Variants of a nanobody against an actinomycete phage tail protein

The target is a phage tail protein from Actinomycetes, or possibly one domain of it: MGVFVRIRGWLECDDRQLTQVEEIVQADDADQTYSGGWTFPPRQYNFTNWVFYGAEMRARSVDWFLERLRSVARIPASDDDGDLITGLFFVSHEVDGMSEWQVRDGTVMIQAASQEYQFLDE

The starting nanobody, numbered sequentially along its chain, is: EVQLVESGGGVVQPGGSLRLSCAASGFTFRFYAMYWYRQAAGIERELIASIIFGGITEYVDSVKGRFTISRDNSENTMYLQMNSLRAEDTGLYYCARSKEQVYYDMDQVNKDDMYWGQGTLVTVSS

In silico complex, binder last:
């Protein structure tokens, strides 16, 4: 049995970006079934869509998840306002602890999570 | 103070293997991305591999499939397993830690903002 990682988080995007997010995160290009962790709440009246994720996966699959997020981060703004997709994911490695993965500014920024968030893994 | 001490370099024949170690001290090791660089004579240091929190690894194409970066957070040590060594792998290998805790992407790593070890020499000779 391998080492597992727990991933929980969300993305915020507009309607045109949401279509591209759905295409990227639901594309199945491996025998992994972790795409089922994505949840798309019903459309809201405002401009903001939330896309949630929750799953546990083998540690060796986490780079697959990272590449999906990097692809999402590169989705361009829908108009000249320059609004890019944002998101925050807590990525909890069974052995190595929790990191924050921030989707912003066209990239995925990764750093160790604050000790204040350790209650999420208790 | 941040200290990085490489070891494991040596002379090896083409096709051989070596395992490099980097002992780290003076900081909370598990909070930082760690890197291996190498420098051949007359060439600038080049980033070859990175490892971030949770064990995610990235490699440049020239070493992918042959080199494996790993870390042991309980021992504050990073490793580079080098297999199928070639003459062009000859050089001084450096362990590095970013001055910032934040990791973006291998392409965005700034070598000017690193703490460095002293280097360990790898010579691949026929």
């Amino acid at each position: 049995m391998g080492v597992f990682v727990r991933i929980r988080g969300w993305l915020e995007c507009d309607d045109r970006q949401l279509t591209q997010v759905e295409e990227i995160v639901q594309a199945d290009d491996a025998d992994q079934t972790y795409s089922g962790g994505w949840t798309f709440p019903p459309r809201q009246y405002n401009f903001t869509n939330w896309v949630f994720y929750g799953a546990e996966m083998r540690a060796r699959s986490v780079d697959w998840f990272l590449e999906r997020l990097r692809s999402v981060a590169r989705i361009p703004a829908s108009d000249d306002d320059g609004d890019l997709i944002t998101g925050l994911f807590f990525v909890s490695h069974e052995v190595d602890g929790m990191s924050e993965w921030q989707v912003r500014d066209g990239t995925v920024m990764i750093q160790a999570a604050s000790q204040e968030y350790q209650f999420l893994d208790e | 103070e941040v200290q990085l001490v490489e070891s494991g370099g040596g002379v090896v024949q083409p096709g051989g293997s070596l395992r490099l170690s980097c002992a780290a001290s003076g900081f909370t090791f598990r909070f930082y991305a760690m890197y291996w660089y190498r420098q051949a004579a007359g060439i600038e240091r080049e980033l070859i591999a990175s490892i971030i929190f949770g064990g995610i690894t990235e490699y440049v194409d020239s070493v992918k499939g042959r080199f494996t970066i790993s870390r042991d957070n309980s021992e504050n040590t990073m490793y580079l397993q080098m297999n199928s060594l070639r003459a062009e792998d000859t050089g001084l290998y450096y362990c590095a830690r970013s001055k910032e805790q934040v990791y973006y992407d291998m392409d965005q790593v700034n070598k000017d903002d690193m703490y460095w070890g002293q280097g360990t020499l790898v010579t691949v000779s026929s």

All structures and changes in binding described here are computed predictions, not laboratory measurements.

The first mutant is I56L/Y103D, written hereafter in the form I56->L/Y103->D. In the starting binder, I56 of CDR2 rests against the target's V62, L66 and W101, while Y103 of CDR3 forms a backbone-to-backbone hydrogen bond with target I110. Predicted affinity decreases sharply, and the start remains the working design. No reliable binding geometry emerges. Reshaping a hydrophobic contact or placing a charge beside the paired backbones could be responsible, but this mutant cannot separate the two.

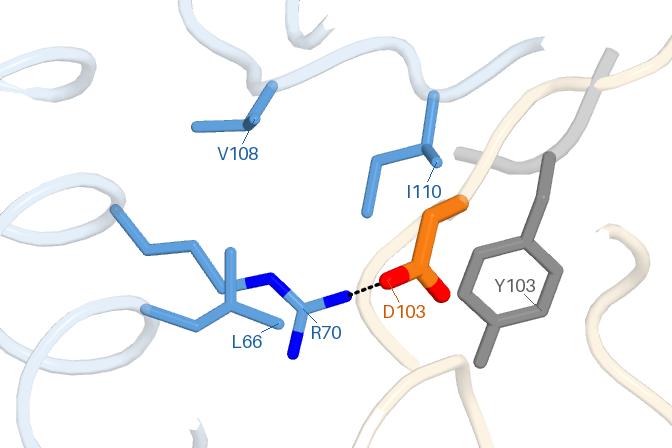
Y103->D near target L66, R70, V108 and I110, with the old side chain in gray, the new one in orange and target residues in blue. Only one of the repeated predictions is pictured each time, with dashes for its possible hydrogen bonds; the text goes by what most predictions agree on, which may be fewer bonds.

The swap I56->Y puts an aromatic ring in place of the isoleucine that meets target V62, L66 and W101. It is expected to hurt and is not kept. The modelled complex is uncertain, though tyrosine may be too bulky or too polar for this patch between helix and strand.

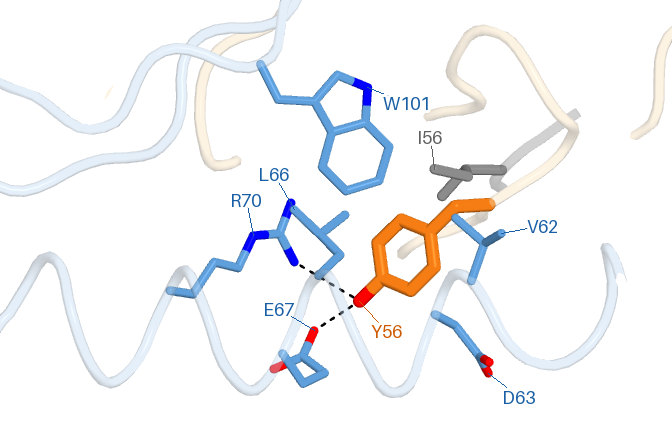
I56->Y with target V62, L66, W101 and nearby helix residues.

I56->V/E58->D shortens both that isoleucine and binder E58, which forms a salt bridge with target R70 while lying close to the like-charged E67. The predicted effect is strongly negative, so the pair is dropped. The nanobody cannot be placed with confidence. Either shorter side chain might fail to reach its partners.

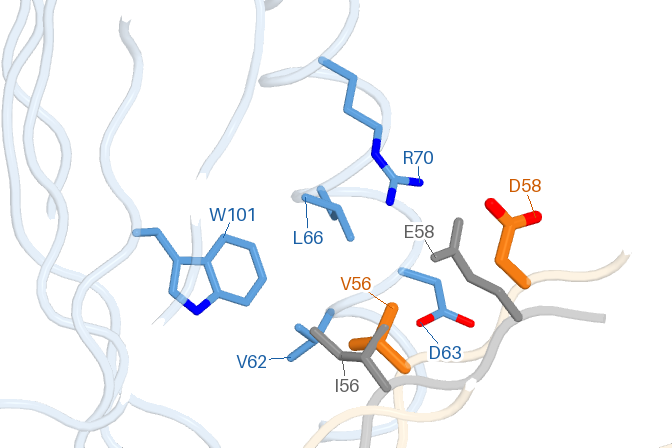
I56->V/E58->D with target V62, D63, L66, R70 and W101.

In I52->Y/E58->Q, a CDR2 residue that leans on target I110 grows larger, and the partner of target R70 loses its charge. The combination is predicted to be damaging, and the working design stands. With no trustworthy structure, crowding by tyrosine and loss of the salt bridge are both plausible causes.

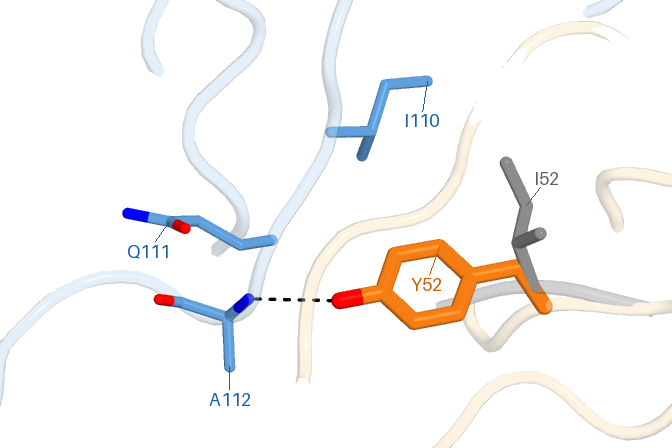
I52->Y beside target I110, Q111 and A112.

F31->N replaces a CDR1 ring lying against target A112 with a small amide. Predicted affinity increases, and this mutant becomes the working design. N31 still touches A112, so the contacts do not explain the gain. A large hydrophobic ring may simply be unnecessary here.

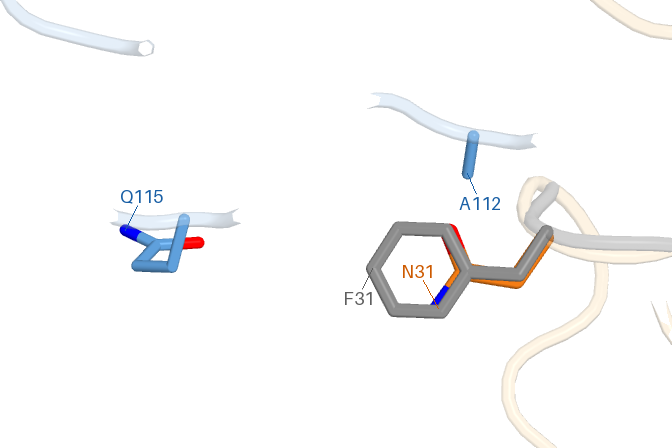
F31->N near target A112 and Q115.

I56->L is next made alone. In the working design, the isoleucine contacts target V62 and W101. The swap is predicted to be tolerated, with no clear gain, and I56 stays. Leucine shifts to target L66, apparently trading one hydrophobic contact for another. This points to Y103->D as the likelier source of damage in the first mutant, although the background now differs at position 31.

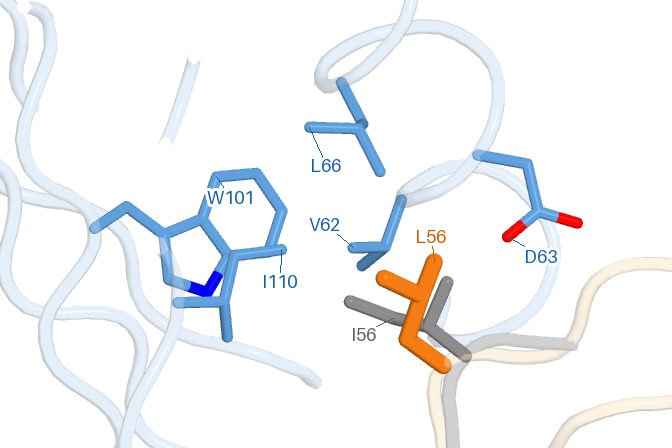
I56->L among target V62, D63, L66, W101 and I110.

I52->V/V102->Q alters two binder residues facing the same target strand: I52 sits against I110, and V102 of CDR3 against M109 and Q111. The pair is expected to help, and both swaps are carried forward. V52 only grazes I110, while Q102 keeps the M109 contact and hydrogen-bonds to Q111. Binder I56 also picks up a contact with target D63. A longer, polar side chain may suit position 102, but neither swap can be credited separately.

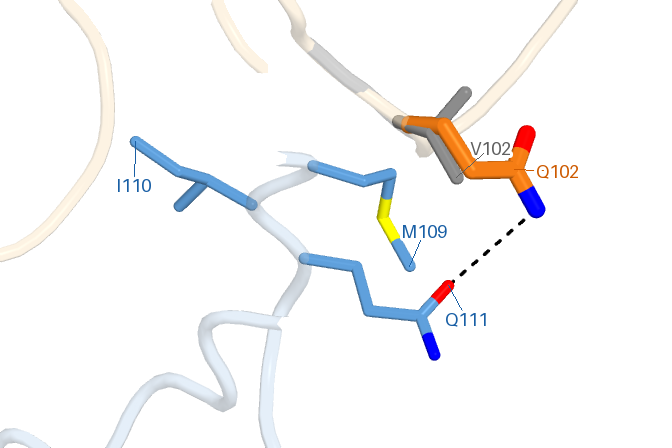
V102->Q alongside target M109, I110 and Q111.

V52->D puts a carboxylate where valine lightly brushes target I110. Predicted affinity decreases steeply, so valine is retained. The prediction settles on no dependable arrangement. A likely reason is the cost of stripping water from a charged group next to a nonpolar side chain.

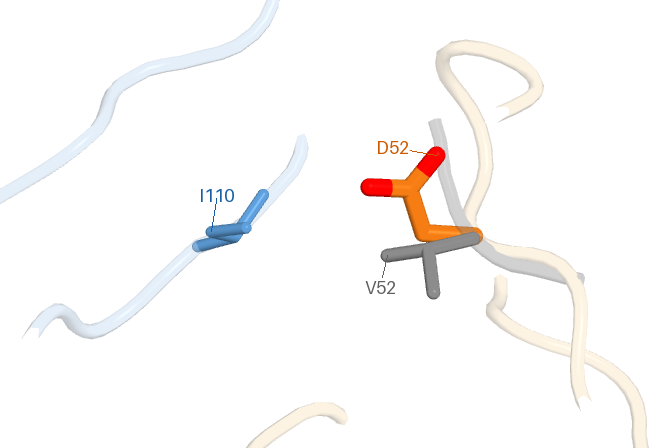
V52->D near target I110, with the mutant laid onto the working design's pose.

F53->P removes a CDR2 ring that spreads over target S99, I110, Q111 and A112. The predicted effect is positive, and proline joins the working design. P53 keeps only the contact with A112, so added packing is not the explanation. Proline may steady the loop, or the loop may sit more comfortably without the ring.

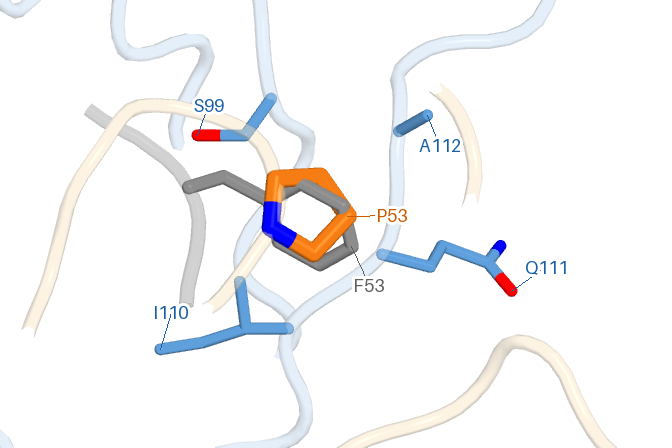
F53->P with target S99, I110, Q111 and A112.

Q102->T shortens a side chain that now lies against target M109, its hydrogen bond to Q111 being absent from the working design's model. This swap is expected to hurt, and glutamine stays. T102 nevertheless touches M109 and hydrogen-bonds to Q111, and binder Y103 gains packing against target I110. These contacts do not account for the loss. Threonine is short and beta-branched like the original valine, a shape that may suit this position less well.

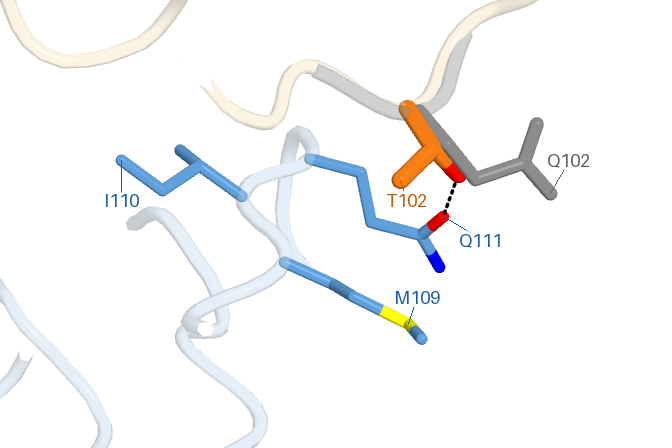
Q102->T alongside target M109, I110 and Q111.

P53->A exchanges the proline resting on target A112 for a small residue with a freer backbone. Predicted affinity is essentially unchanged, and P53 remains. Alanine makes the same contact, which suggests that the earlier gain owes more to removing phenylalanine's bulk than to proline's rigidity.

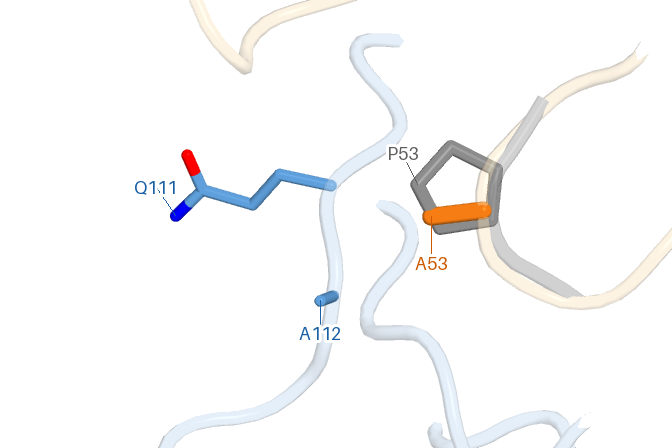
P53->A beside target Q111 and A112.

G54->Y adds a large side chain where CDR2 skims target H93, D96, G97 and S99. It is predicted to be severely damaging and is discarded. No convincing complex results. Glycine probably lets the binder approach this surface more closely than a ring would allow.

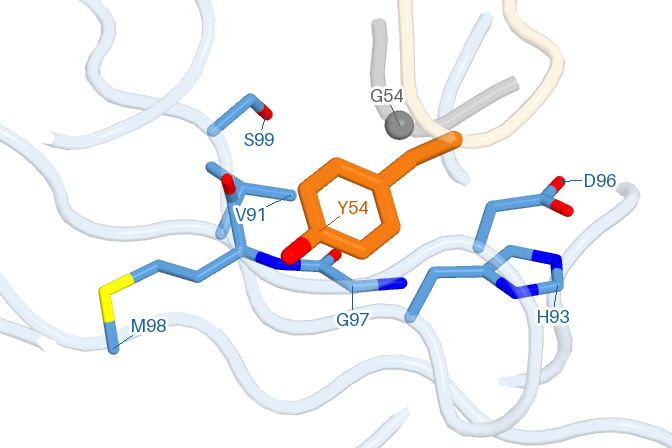
G54->Y laid onto the working design's pose, among target V91, H93, D96, G97, M98 and S99.

N31->T places a different small polar residue at the CDR1 contact with target A112. The predicted effect is neutral, leaving N31 in place. Threonine also meets A112, consistent with a preference for modest size or polarity over any particular feature of the amide.

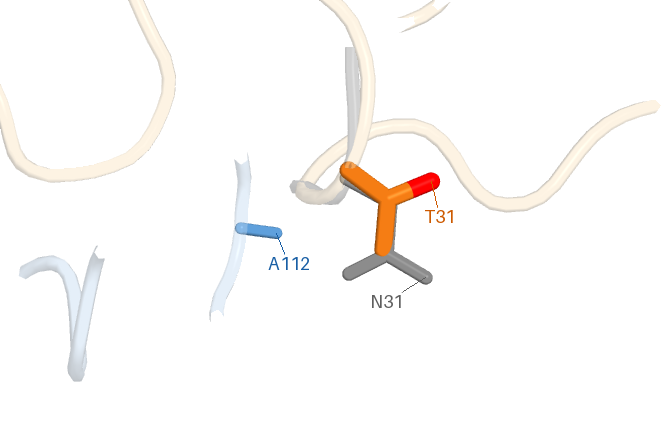
N31->T next to target A112.

Y103->K changes the CDR3 residue whose backbone pairs with that of target I110. A large decrease in predicted affinity follows, and tyrosine is kept. The mutant's position on the target is uncertain. Lysine could in principle make the same backbone bond, so the side chain seems to matter too. Since mutants with either charge here fare badly, the uncharged ring may support the loop or shield that bond from water.

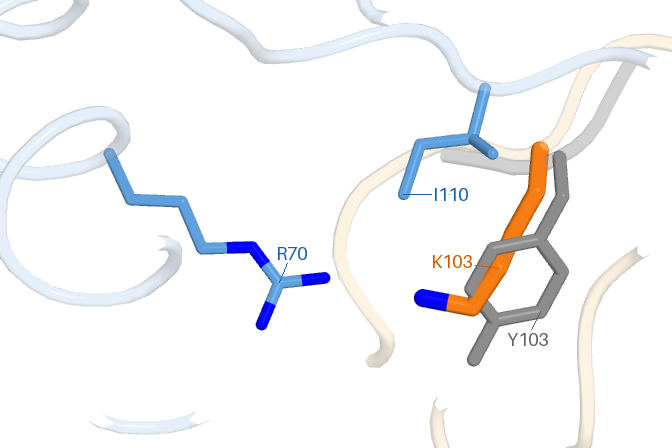
Y103->K near target R70 and I110.

G54->D introduces a short acidic side chain at the glycine bordering target H93, D96, G97 and S99. It is expected to hurt greatly and is not adopted. Again the model offers no reliable placement. Repulsion from target D96 may contribute, but lack of room would explain both this result and the one with tyrosine.

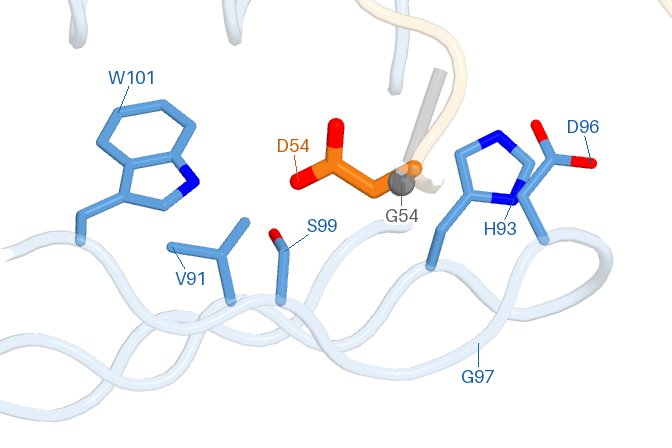
G54->D laid onto the working design's pose, among target V91, H93, D96, G97, S99 and W101.

R30->N removes a positive charge from CDR1, where arginine makes glancing contact with target V95 and D96. Predicted affinity holds about level, and the working design keeps R30. N30 instead just reaches target A112. Neither residue appears to contribute much at this edge of the interface.

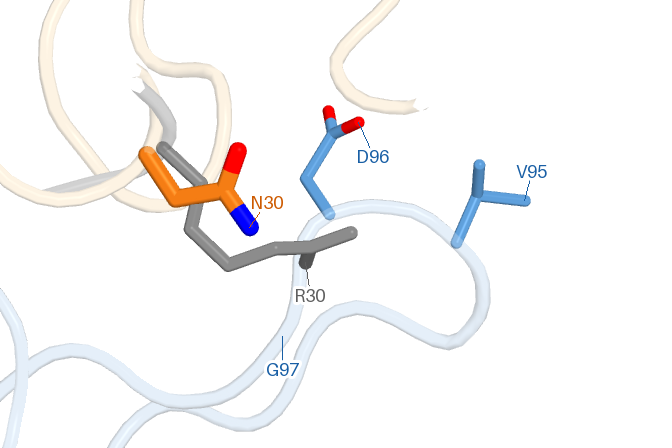
R30->N near target V95, D96 and G97.

G54->S/G55->R replaces adjacent CDR2 glycines. G54 lies lightly against target H93, D96, G97 and S99, and G55 against D96. The predicted effect is strongly negative, and both glycines stay. S54 hydrogen-bonds to target S99, and R55 presses against D96 and forms a salt bridge with it, but binder P53 loses its contact with target A112. The new bonds may come at the price of displacing or straining the loop. Trouble at position 54 would fit the other swaps there, although a cost from R55 cannot be excluded.

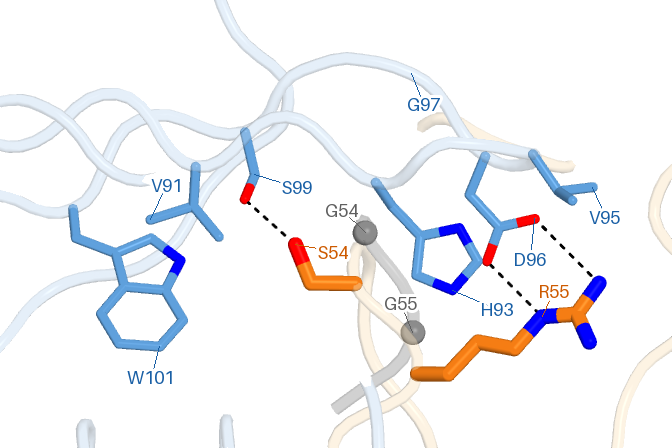
G54->S/G55->R with target H93, D96, S99 and their neighbors.

The best design of the series carries F31->N/I52->V/F53->P/V102->Q, and its predicted affinity is far higher than that of the start, with a confidently modelled interface. Its sequence is: EVQLVESGGGVVQPGGSLRLSCAASGFTFRNYAMYWYRQAAGIERELIASIVPGGITEYVDSVKGRFTISRDNSENTMYLQMNSLRAEDTGLYYCARSKEQQYYDMDQVNKDDMYWGQGTLVTVSS

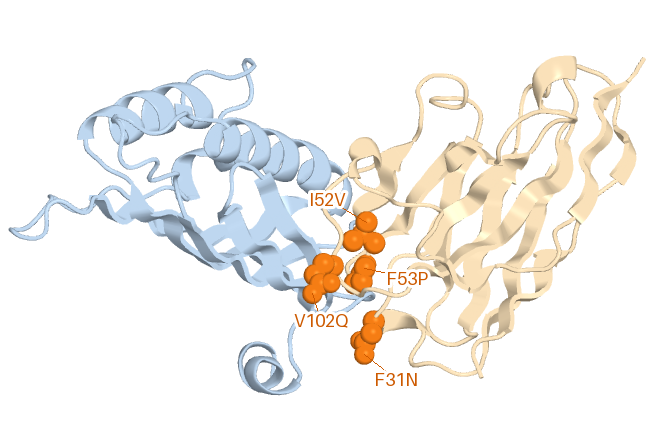
The whole final complex, with the target in pale blue, the binder in pale orange and the side chains that differ from the start as orange spheres.

Against this target, the predictions favor a binder that lays CDR3 along the strand from T107 to A112 and brings CDR2 against the neighboring helix. In CDR3, Y103 pairs its backbone with target I110, and Q102 rests on target M109, where it does better than threonine. Binder Y104, never varied, covers target T107 and M109 and makes a backbone hydrogen bond with R70. In CDR2, the predictions favor isoleucine or leucine at 56 for the target's V62, L66 and W101 patch. They also support keeping E58 for its salt bridge to target R70, although that residue is changed only alongside others.

Near target A112, smaller binder residues are preferred to phenylalanine: asparagine or threonine at 31, and proline or alanine at 53. Valine serves at 52, and glycine is favored at 54 and is the cautious choice at 55. The changes to avoid are a charge at 103, aspartate at 52, tyrosine at 56 and a side chain at 54. An extra hydrogen bond or salt bridge does not by itself raise predicted affinity, which seems to depend more on how well the loops fit the surface.